Scientist: How does a binder grip a site that mixes acidic and basic side chains with leucines, prolines and exposed backbone? That is the problem facing a nanobody against 4-carboxymuconolactone decarboxylase from Actinomycetota.

The target is: MSDVAARGAAVRREVLGPDRADRPPEPFAEPFREWVLEAAWGRVWDRPGLDRRTRSCVTLAVLTALRCTDELEMHVEAALRNGVTPDEIAEVLLHTTVYAGAPAGNAAFAVASRVLSAQEERPA

The starting nanobody is: QLQLVESGGGLVQAGGSMRLSCAASRNVINYFMGWHRQAPGKQRELVAKIINSWTLYADSVKGRFTISRDNTKNTVYLQMNSLKVEDTAVYYCAAREIGQRPAYWGQGTQVTVSS

Predicted structure:
């Protein structure tokens, strides 16, 4: 693992949390994981030009517009970890709806609502 | 790892008030914190949830119950006003670190509302 990829792994763990970050990739997806650690986390998320709150807000907006609902679910929780409040998440999604359209907004609010309102279950 | 201890339950007359406390064994600022309840013969249900200062309530308790937290004491509270017989249940504190699994649960505290 390159120094950039190793730094990327640390950044990913800080942003997403250890539970998600420490899951091993499937062997087929290992090259993609390596690329993502370096390119996304090491070279972009680690940059000082925008803080992580702001990067999370941008990420929520893009995932909403692109209808990436599984990734959006993950990044709603990540945004909360990075200090974005539930009210601010609603503002980001609402603002994005102006440019991405009501169906994208509706889907994004459904995802965020599910994350925020989830009942906790005891493990089996 | 994380331990949760509920307190403050007991017997109260309908129309009365009661305050439940949930003491956590460590700082819970980055946790979803919440109260659930289970009445005899019923499924456990969410009562109230707090994330930072954002709160959510079940329709059945909205306007009567207030969830709050004191991060300096690692404690979450449930203020229950205008209590009804149907609020009778075991109340459980639950916590899950944001972005993590699994949730942690307290052992519960009994609340009994008499008419």
């Amino acid at each position: 693992m390159s120094d950039v990829a190793a730094r990327g792994a640390a950044v990913r763990r800080e942003v997403l949390g250890p539970d998600r970050a420490d899951r091993p990739p499937e062997p087929f997806a290992e090259p993609f994981r390596e690329w993502v650690l370096e390119a996304a986390w090491g070279r972009v998320w680690d940059r000082p030009g925008l803080d992580r709150r702001t990067r999370s807000c941008v990420t929520l907006a893009v995932l909403t517009a692109l209808r990436c609902t599984d990734e959006l679910e993950m990044h709603v929780e990540a945004a909360l970890r990075n200090g974005v409040t539930p009210d601010e998440i609603a503002e980001v999604l609402l603002h994005t709806t102006v440019y991405a359209g009501a169906p994208a907004g509706n889907a994004a609010f459904a995802v965020a609502s599910r994350v925020l309102s989830a009942q906790e279950e005891r493990p089996a | 790892q994380l331990q949760l201890v509920e307190s403050g339950g007991g017997l109260v007359q309908a129309g009365g008030s009661m305050r439940l406390s949930c003491a956590a064994s460590r700082n819970v600022i980055n946790y979803f914190m919440g109260w659930h309840r289970q009445a005899p013969g019923k499924q456990r249900e969410l009562v109230a949830k707090i994330i930072n200062s954002w709160t959510l309530y079940a329709d059945s308790v909205k306007g009567r119950f207030t969830i709050s937290r004191d991060n300096t004491k690692n404690t979450v509270y449930l203020q229950m006003n205008s209590l009804k017989v149907e609020d009778t249940a075991v109340y459980y504190c639950a916590a899950r670190e944001i972005g993590q699994r699994p949730a942690y649960w307290g052992q519960g505290t009994q609340v009994t509302v008499s008419s």

Colleague: It has to cover hydrocarbon while finding partners for the polar groups it shields from water. The structures here are computed rather than measured, as is every verdict on whether a change strengthens, weakens or maintains binding. Numbering is sequential along each chain and follows no antibody scheme.

Scientist: What does Ile51Leu, in CDR2, do in the first round?

Colleague: Predicted affinity increases, making this the working design. Isoleucine rests against the target's Pro86 and Leu116, whereas leucine meets its Leu80. The binder's His36 also gains a hydrogen bond to the backbone of target Glu120. Moving the side chain's branch point may improve the fit.

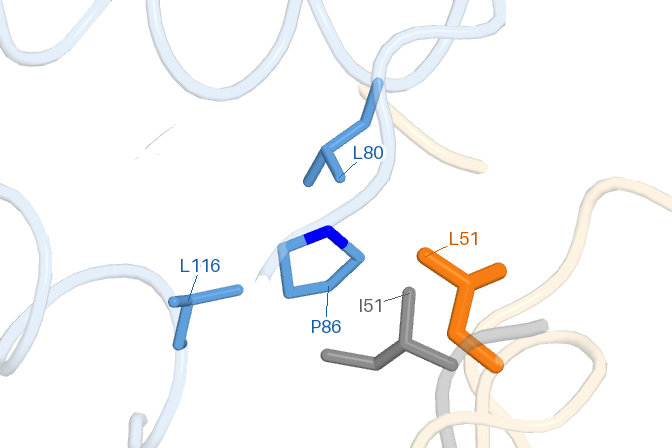
Ile51Leu, with the old side chain gray, the new one orange, and target Leu80, Pro86 and Leu116 blue. Each close-up shows one of several predicted models, with close polar atoms joined by dashes; the text follows the consensus of the predictions, so the two can differ.

Scientist: And Asn52Tyr+Ala94Val, in CDR2 and CDR3?

Colleague: The pair is predicted to bind better, and both carry forward. Tyrosine reaches target Thr85, where asparagine has no stable contact. Valine, like alanine, lies against target Glu120. In CDR3, Gly99 gains a backbone hydrogen bond with target Asp19, while Gln100 leaves target Gly17. Fuller packing may help, but this round cannot credit either change alone.

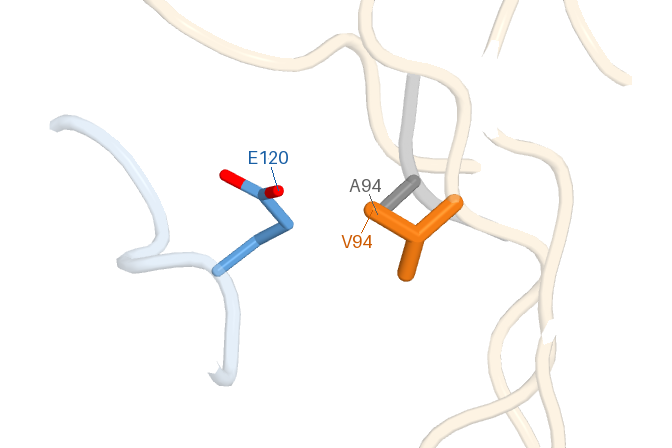
Ala94Val beside target Glu120.

Scientist: What about Phe32Ile in CDR1?

Colleague: The predicted effect is negative, so Phe32 stays. Its ring covers the target's Leu80 and Leu116, while isoleucine makes no lasting contact. Hydrophobic character is probably insufficient without the ring's reach.

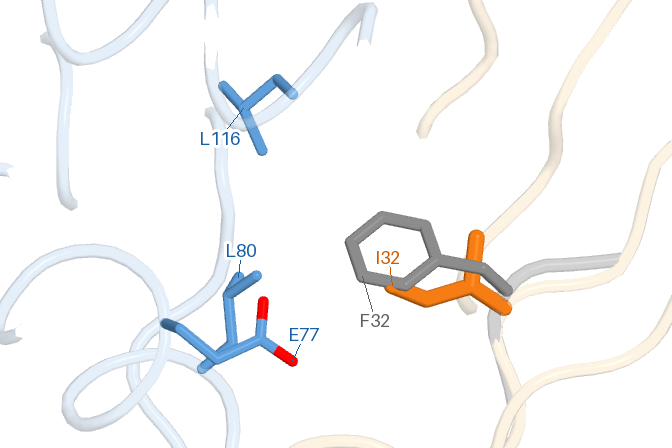
Phe32Ile with target Glu77, Leu80 and Leu116.

Scientist: How does Gly99Thr+Arg101Lys fare in CDR3?

Colleague: Predicted affinity decreases sharply, and neither is kept. Glycine's backbone bonds to target Asp19 and Glu77 give way to threonine contacts with target Leu16, Glu77 and Arg81. Lysine only grazes Asp19, which arginine lies against. Despite gains elsewhere, the binder loses Arg96's salt bridge to Glu77 and Ile98's backbone bond to Arg81. The loop seems to settle differently, though either change could be responsible.

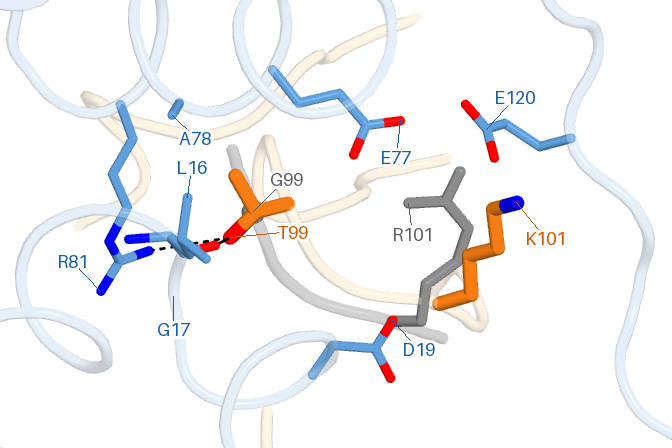
Gly99Thr+Arg101Lys among target residues including Leu16, Asp19, Glu77 and Arg81.

Scientist: What happens with Lys49Tyr in CDR2?

Colleague: It is predicted to bind far worse, so lysine remains. Lysine's amino group donates hydrogen bonds to the backbone of target Leu116 and Ala118, an arrangement a rigid phenol probably cannot copy. The variant has no reliable modelled placement, so its own contacts are unknown.

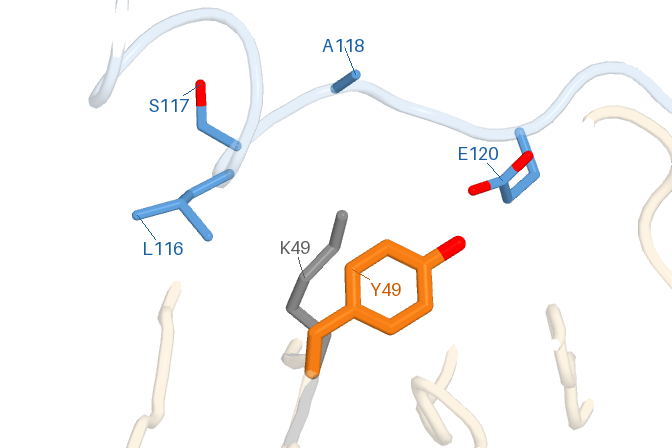
Lys49Tyr laid onto the earlier design's pose, near target Leu116, Ser117, Ala118 and Glu120.

Scientist: And Ala103Ser in CDR3?

Colleague: It is inferior by the score and is dropped. Serine keeps alanine's contact with target Glu120 and adds a hydrogen bond to the backbone of target Glu121, but the binder's Gly99 loses its bond to target Asp19. The new bond may not repay that loss and the cost of removing water from a hydroxyl.

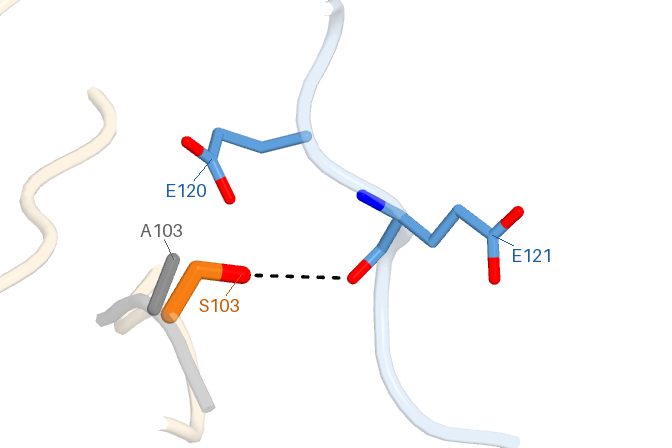
Ala103Ser beside target Glu120 and Glu121.

Scientist: What does Ile98Pro do in the same loop?

Colleague: Predicted affinity increases, and proline joins the working design. It gives up isoleucine's contact with target Glu77 but still meets target Leu80 and Arg81, keeping the backbone bond to the latter. Salt bridges form from the binder's Glu97 to Arg81 and from its Arg101 to Glu77. Proline may hold the loop in a shape that aligns these charges.

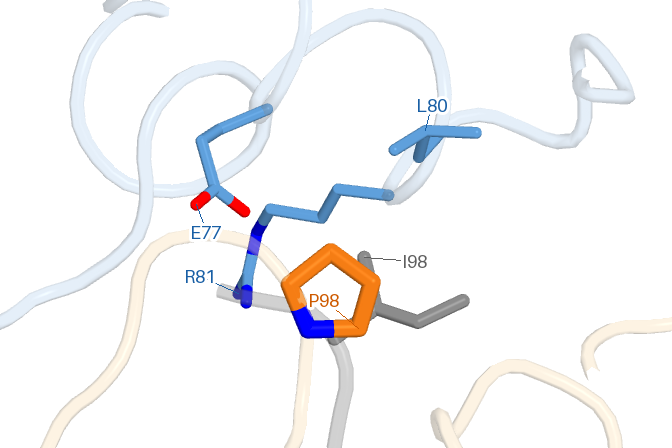
Ile98Pro with target Glu77, Leu80 and Arg81.

Scientist: How about nearby Arg96His?

Colleague: The predicted effect is strongly negative, so Arg96 stays. Arginine forms salt bridges with target Glu77 and Glu120, whereas histidine merely touches Glu120, and several backbone bonds disappear elsewhere. Shorter and mostly neutral, histidine presumably cannot span the acids, and a new bridge from the binder's Lys49 to Glu120 does not compensate.

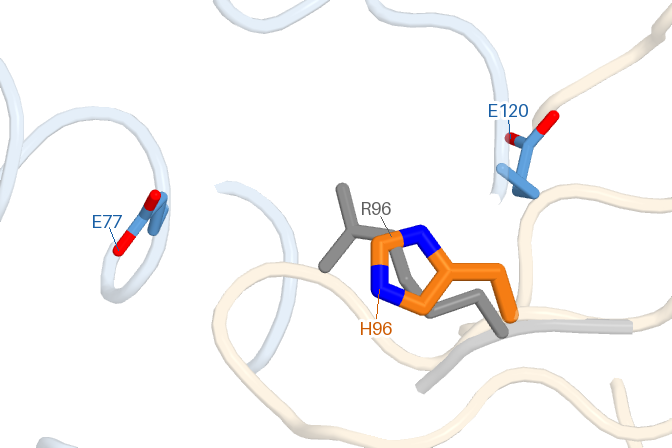
Arg96His with target Glu77 and Glu120.

Scientist: What if Tyr52Asn restores the starting residue in CDR2?

Colleague: Predicted binding is essentially unchanged, and the working design keeps tyrosine. Asparagine loses the contact with target Thr85, which therefore seems to matter little here. This hints that Val94 contributes more to the earlier paired gain, although the background now differs.

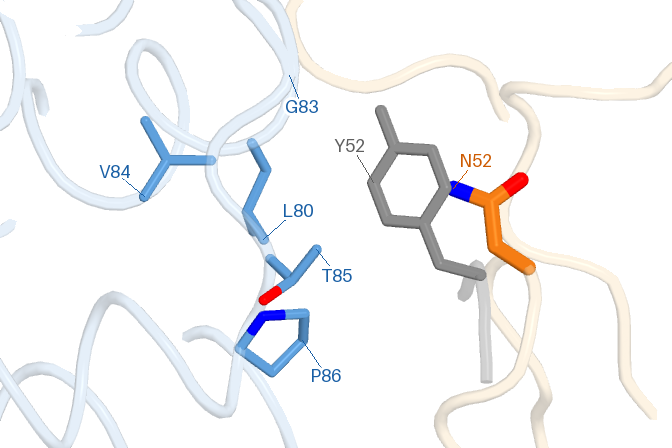
Tyr52Asn near target Leu80, Gly83, Val84, Thr85 and Pro86.

Scientist: And Trp54Arg, also in CDR2?

Colleague: It is far inferior by the score and is set aside. Tryptophan lies across target Pro86 and Leu116, a nonpolar patch that probably suits a broad ring better than a flexible, charged chain. The arginine variant cannot be placed with confidence.

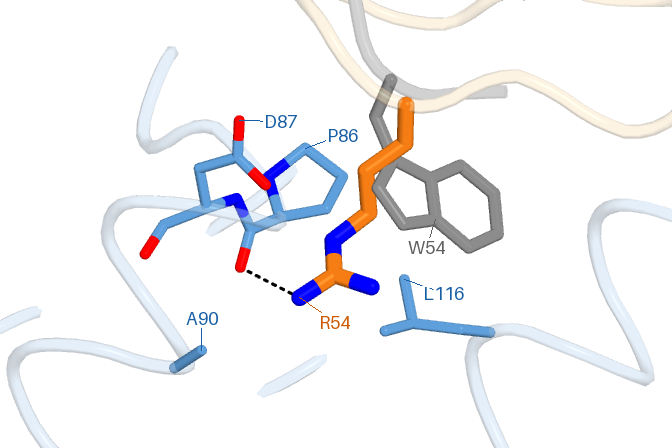
Trp54Arg with target Pro86, Asp87, Ala90 and Leu116.

Scientist: What comes of Arg101Tyr in CDR3?

Colleague: Predicted affinity decreases greatly, so arginine is retained. Tyrosine preserves the backbone bond to target Asp19 but loses the salt bridge to target Glu77. The framework's His36 and Leu46 also lose bonds to target Glu120 and Gln119. Positive charge appears valuable beside these acids.

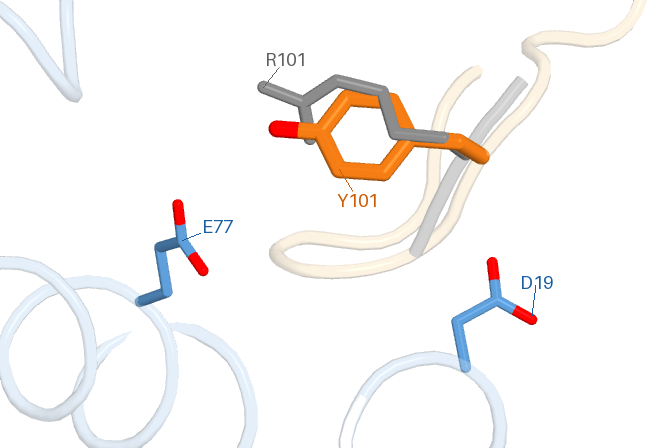
Arg101Tyr beside target Asp19 and Glu77.

Scientist: And next door, Gln100Asp?

Colleague: That variant is predicted to bind worse and is not kept. Glutamine lies along target Gly17, Pro18 and Asp19, hydrogen bonding to Asp19. Aspartate retains only Pro18 of those, while gaining a salt bridge to target Arg81. The lost contacts, and perhaps repulsion from Asp19, may outweigh that bridge.

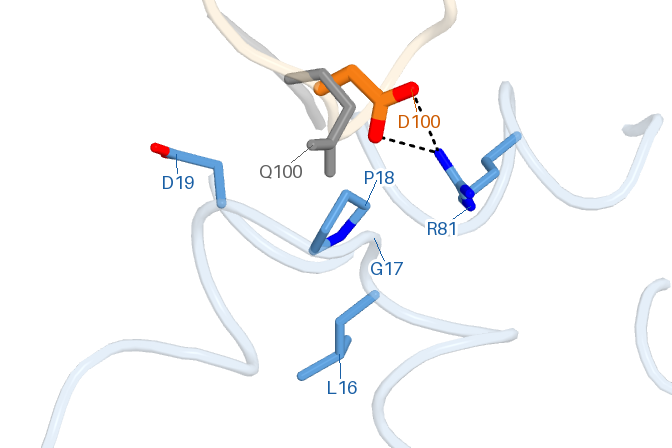
Gln100Asp with target Gly17, Pro18, Asp19 and Arg81.

Scientist: What about Lys49Phe+Gln100Lys, across CDR2 and CDR3?

Colleague: The predicted effect is large and negative, and neither carries forward. No trustworthy arrangement of the complex emerges. Phenylalanine cannot donate Lys49's hydrogen bonds to the target backbone, which fits the tyrosine result, but replacing Gln100 beside target Asp19 may also contribute.

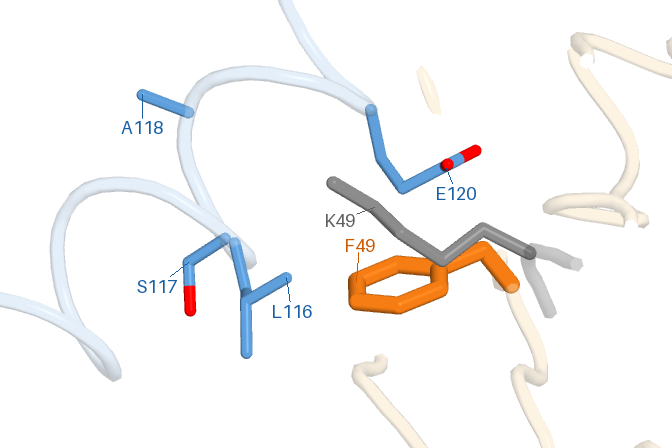
Lys49Phe near target Leu116, Ser117, Ala118 and Glu120.

Scientist: How does the reversal Leu51Ile fare in CDR2?

Colleague: It is superior by the score and becomes the working design. Leucine here touches target Leu80 and Pro86, and isoleucine only Leu80, but the binder's Asn30 and Tyr52 gain hydrogen bonds to the backbone of target Arg81 and Gly83. Since the opposite change is favored in the first round, the preference probably depends on the surrounding residues.

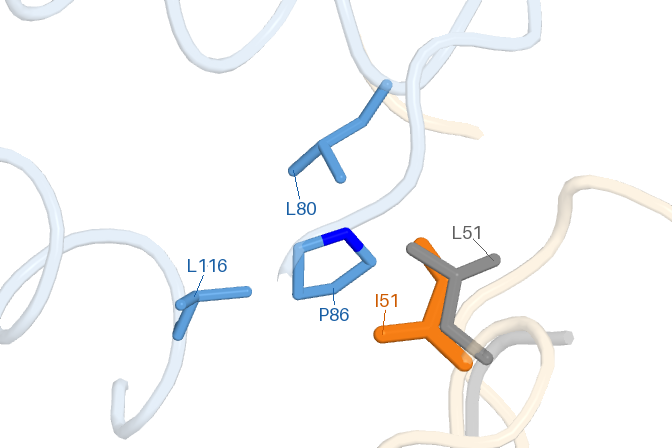
Leu51Ile with target Leu80, Pro86 and Leu116.

Scientist: What does Trp54Glu do in that loop?

Colleague: Predicted affinity decreases steeply, so tryptophan stays. The variant's placement is uncertain, but a carboxylate is a poor match for target Pro86 and Leu116 and might be repelled by target Asp87.

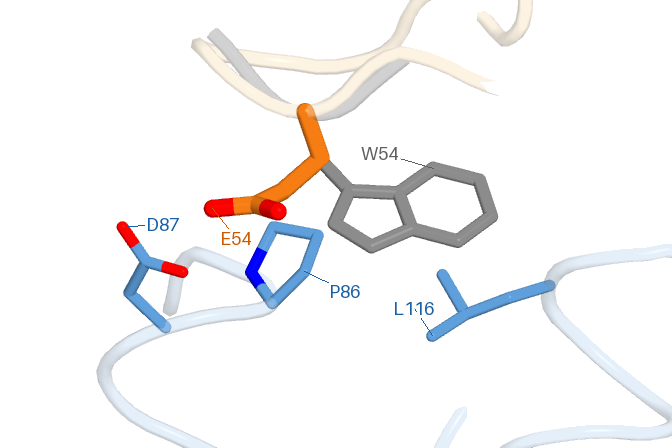
Trp54Glu laid onto the earlier design's pose, near target Pro86, Asp87 and Leu116.

Scientist: And Trp54Val?

Colleague: It is predicted to bind much worse and is discarded, again without a dependable pose. Valine is nonpolar, so unwanted charge cannot explain all the results at this position. The likelier common cause is losing the large ring over target Pro86 and Leu116.

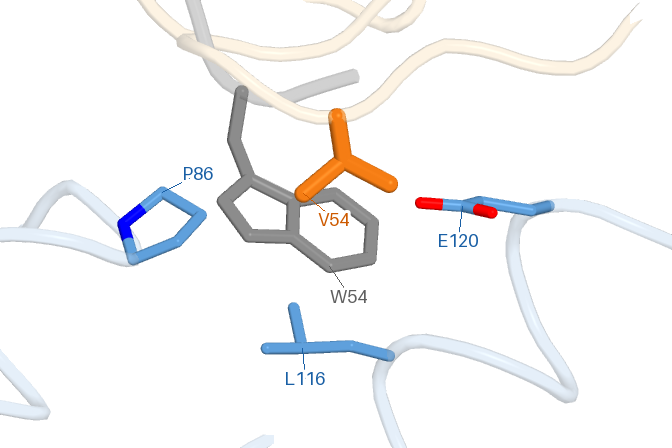
Trp54Val with target Pro86, Leu116 and Glu120.

Scientist: Which design ranks highest overall?

Colleague: The working design from the Leu51Ile round, which differs from the start by Asn52Tyr+Ala94Val+Ile98Pro. It is predicted to bind far better than the start, with a confidently modelled interface.

Its sequence is: QLQLVESGGGLVQAGGSMRLSCAASRNVINYFMGWHRQAPGKQRELVAKIIYSWTLYADSVKGRFTISRDNTKNTVYLQMNSLKVEDTAVYYCVAREPGQRPAYWGQGTQVTVSS

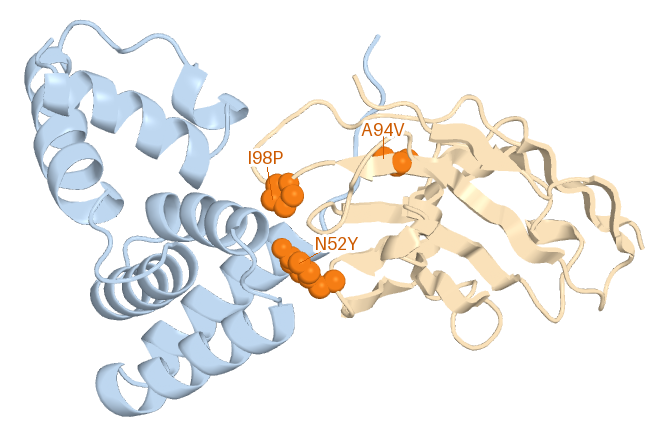
The whole final complex, with the target pale blue, the binder pale orange, and side chains that differ from the start as orange spheres.

Scientist: So what does this target want from a binder?

Colleague: The predictions favor aromatic rings on its hydrophobic patch: Phe32 over target Leu80 and Leu116, and Trp54 over target Pro86 and Leu116. They favor Lys49 as a donor to the target backbone, and the long, positive Arg96 and Arg101 facing the target's Asp19, Glu77 and Glu120. Around those arginines, they prefer proline at 98, glutamine at 100 and alanine at 103, with Val94 and Gly99 supported only by paired changes. Position 51 takes a branched hydrocarbon whose best shape depends on context, and position 52 appears more tolerant.

They disfavor replacing the rings at 32 and 54 with smaller side chains, charging position 54, or exchanging those lysine and arginine contacts for rings. An added hydrogen bond or salt bridge is also a doubtful bargain when it disturbs contacts that CDR3 already makes.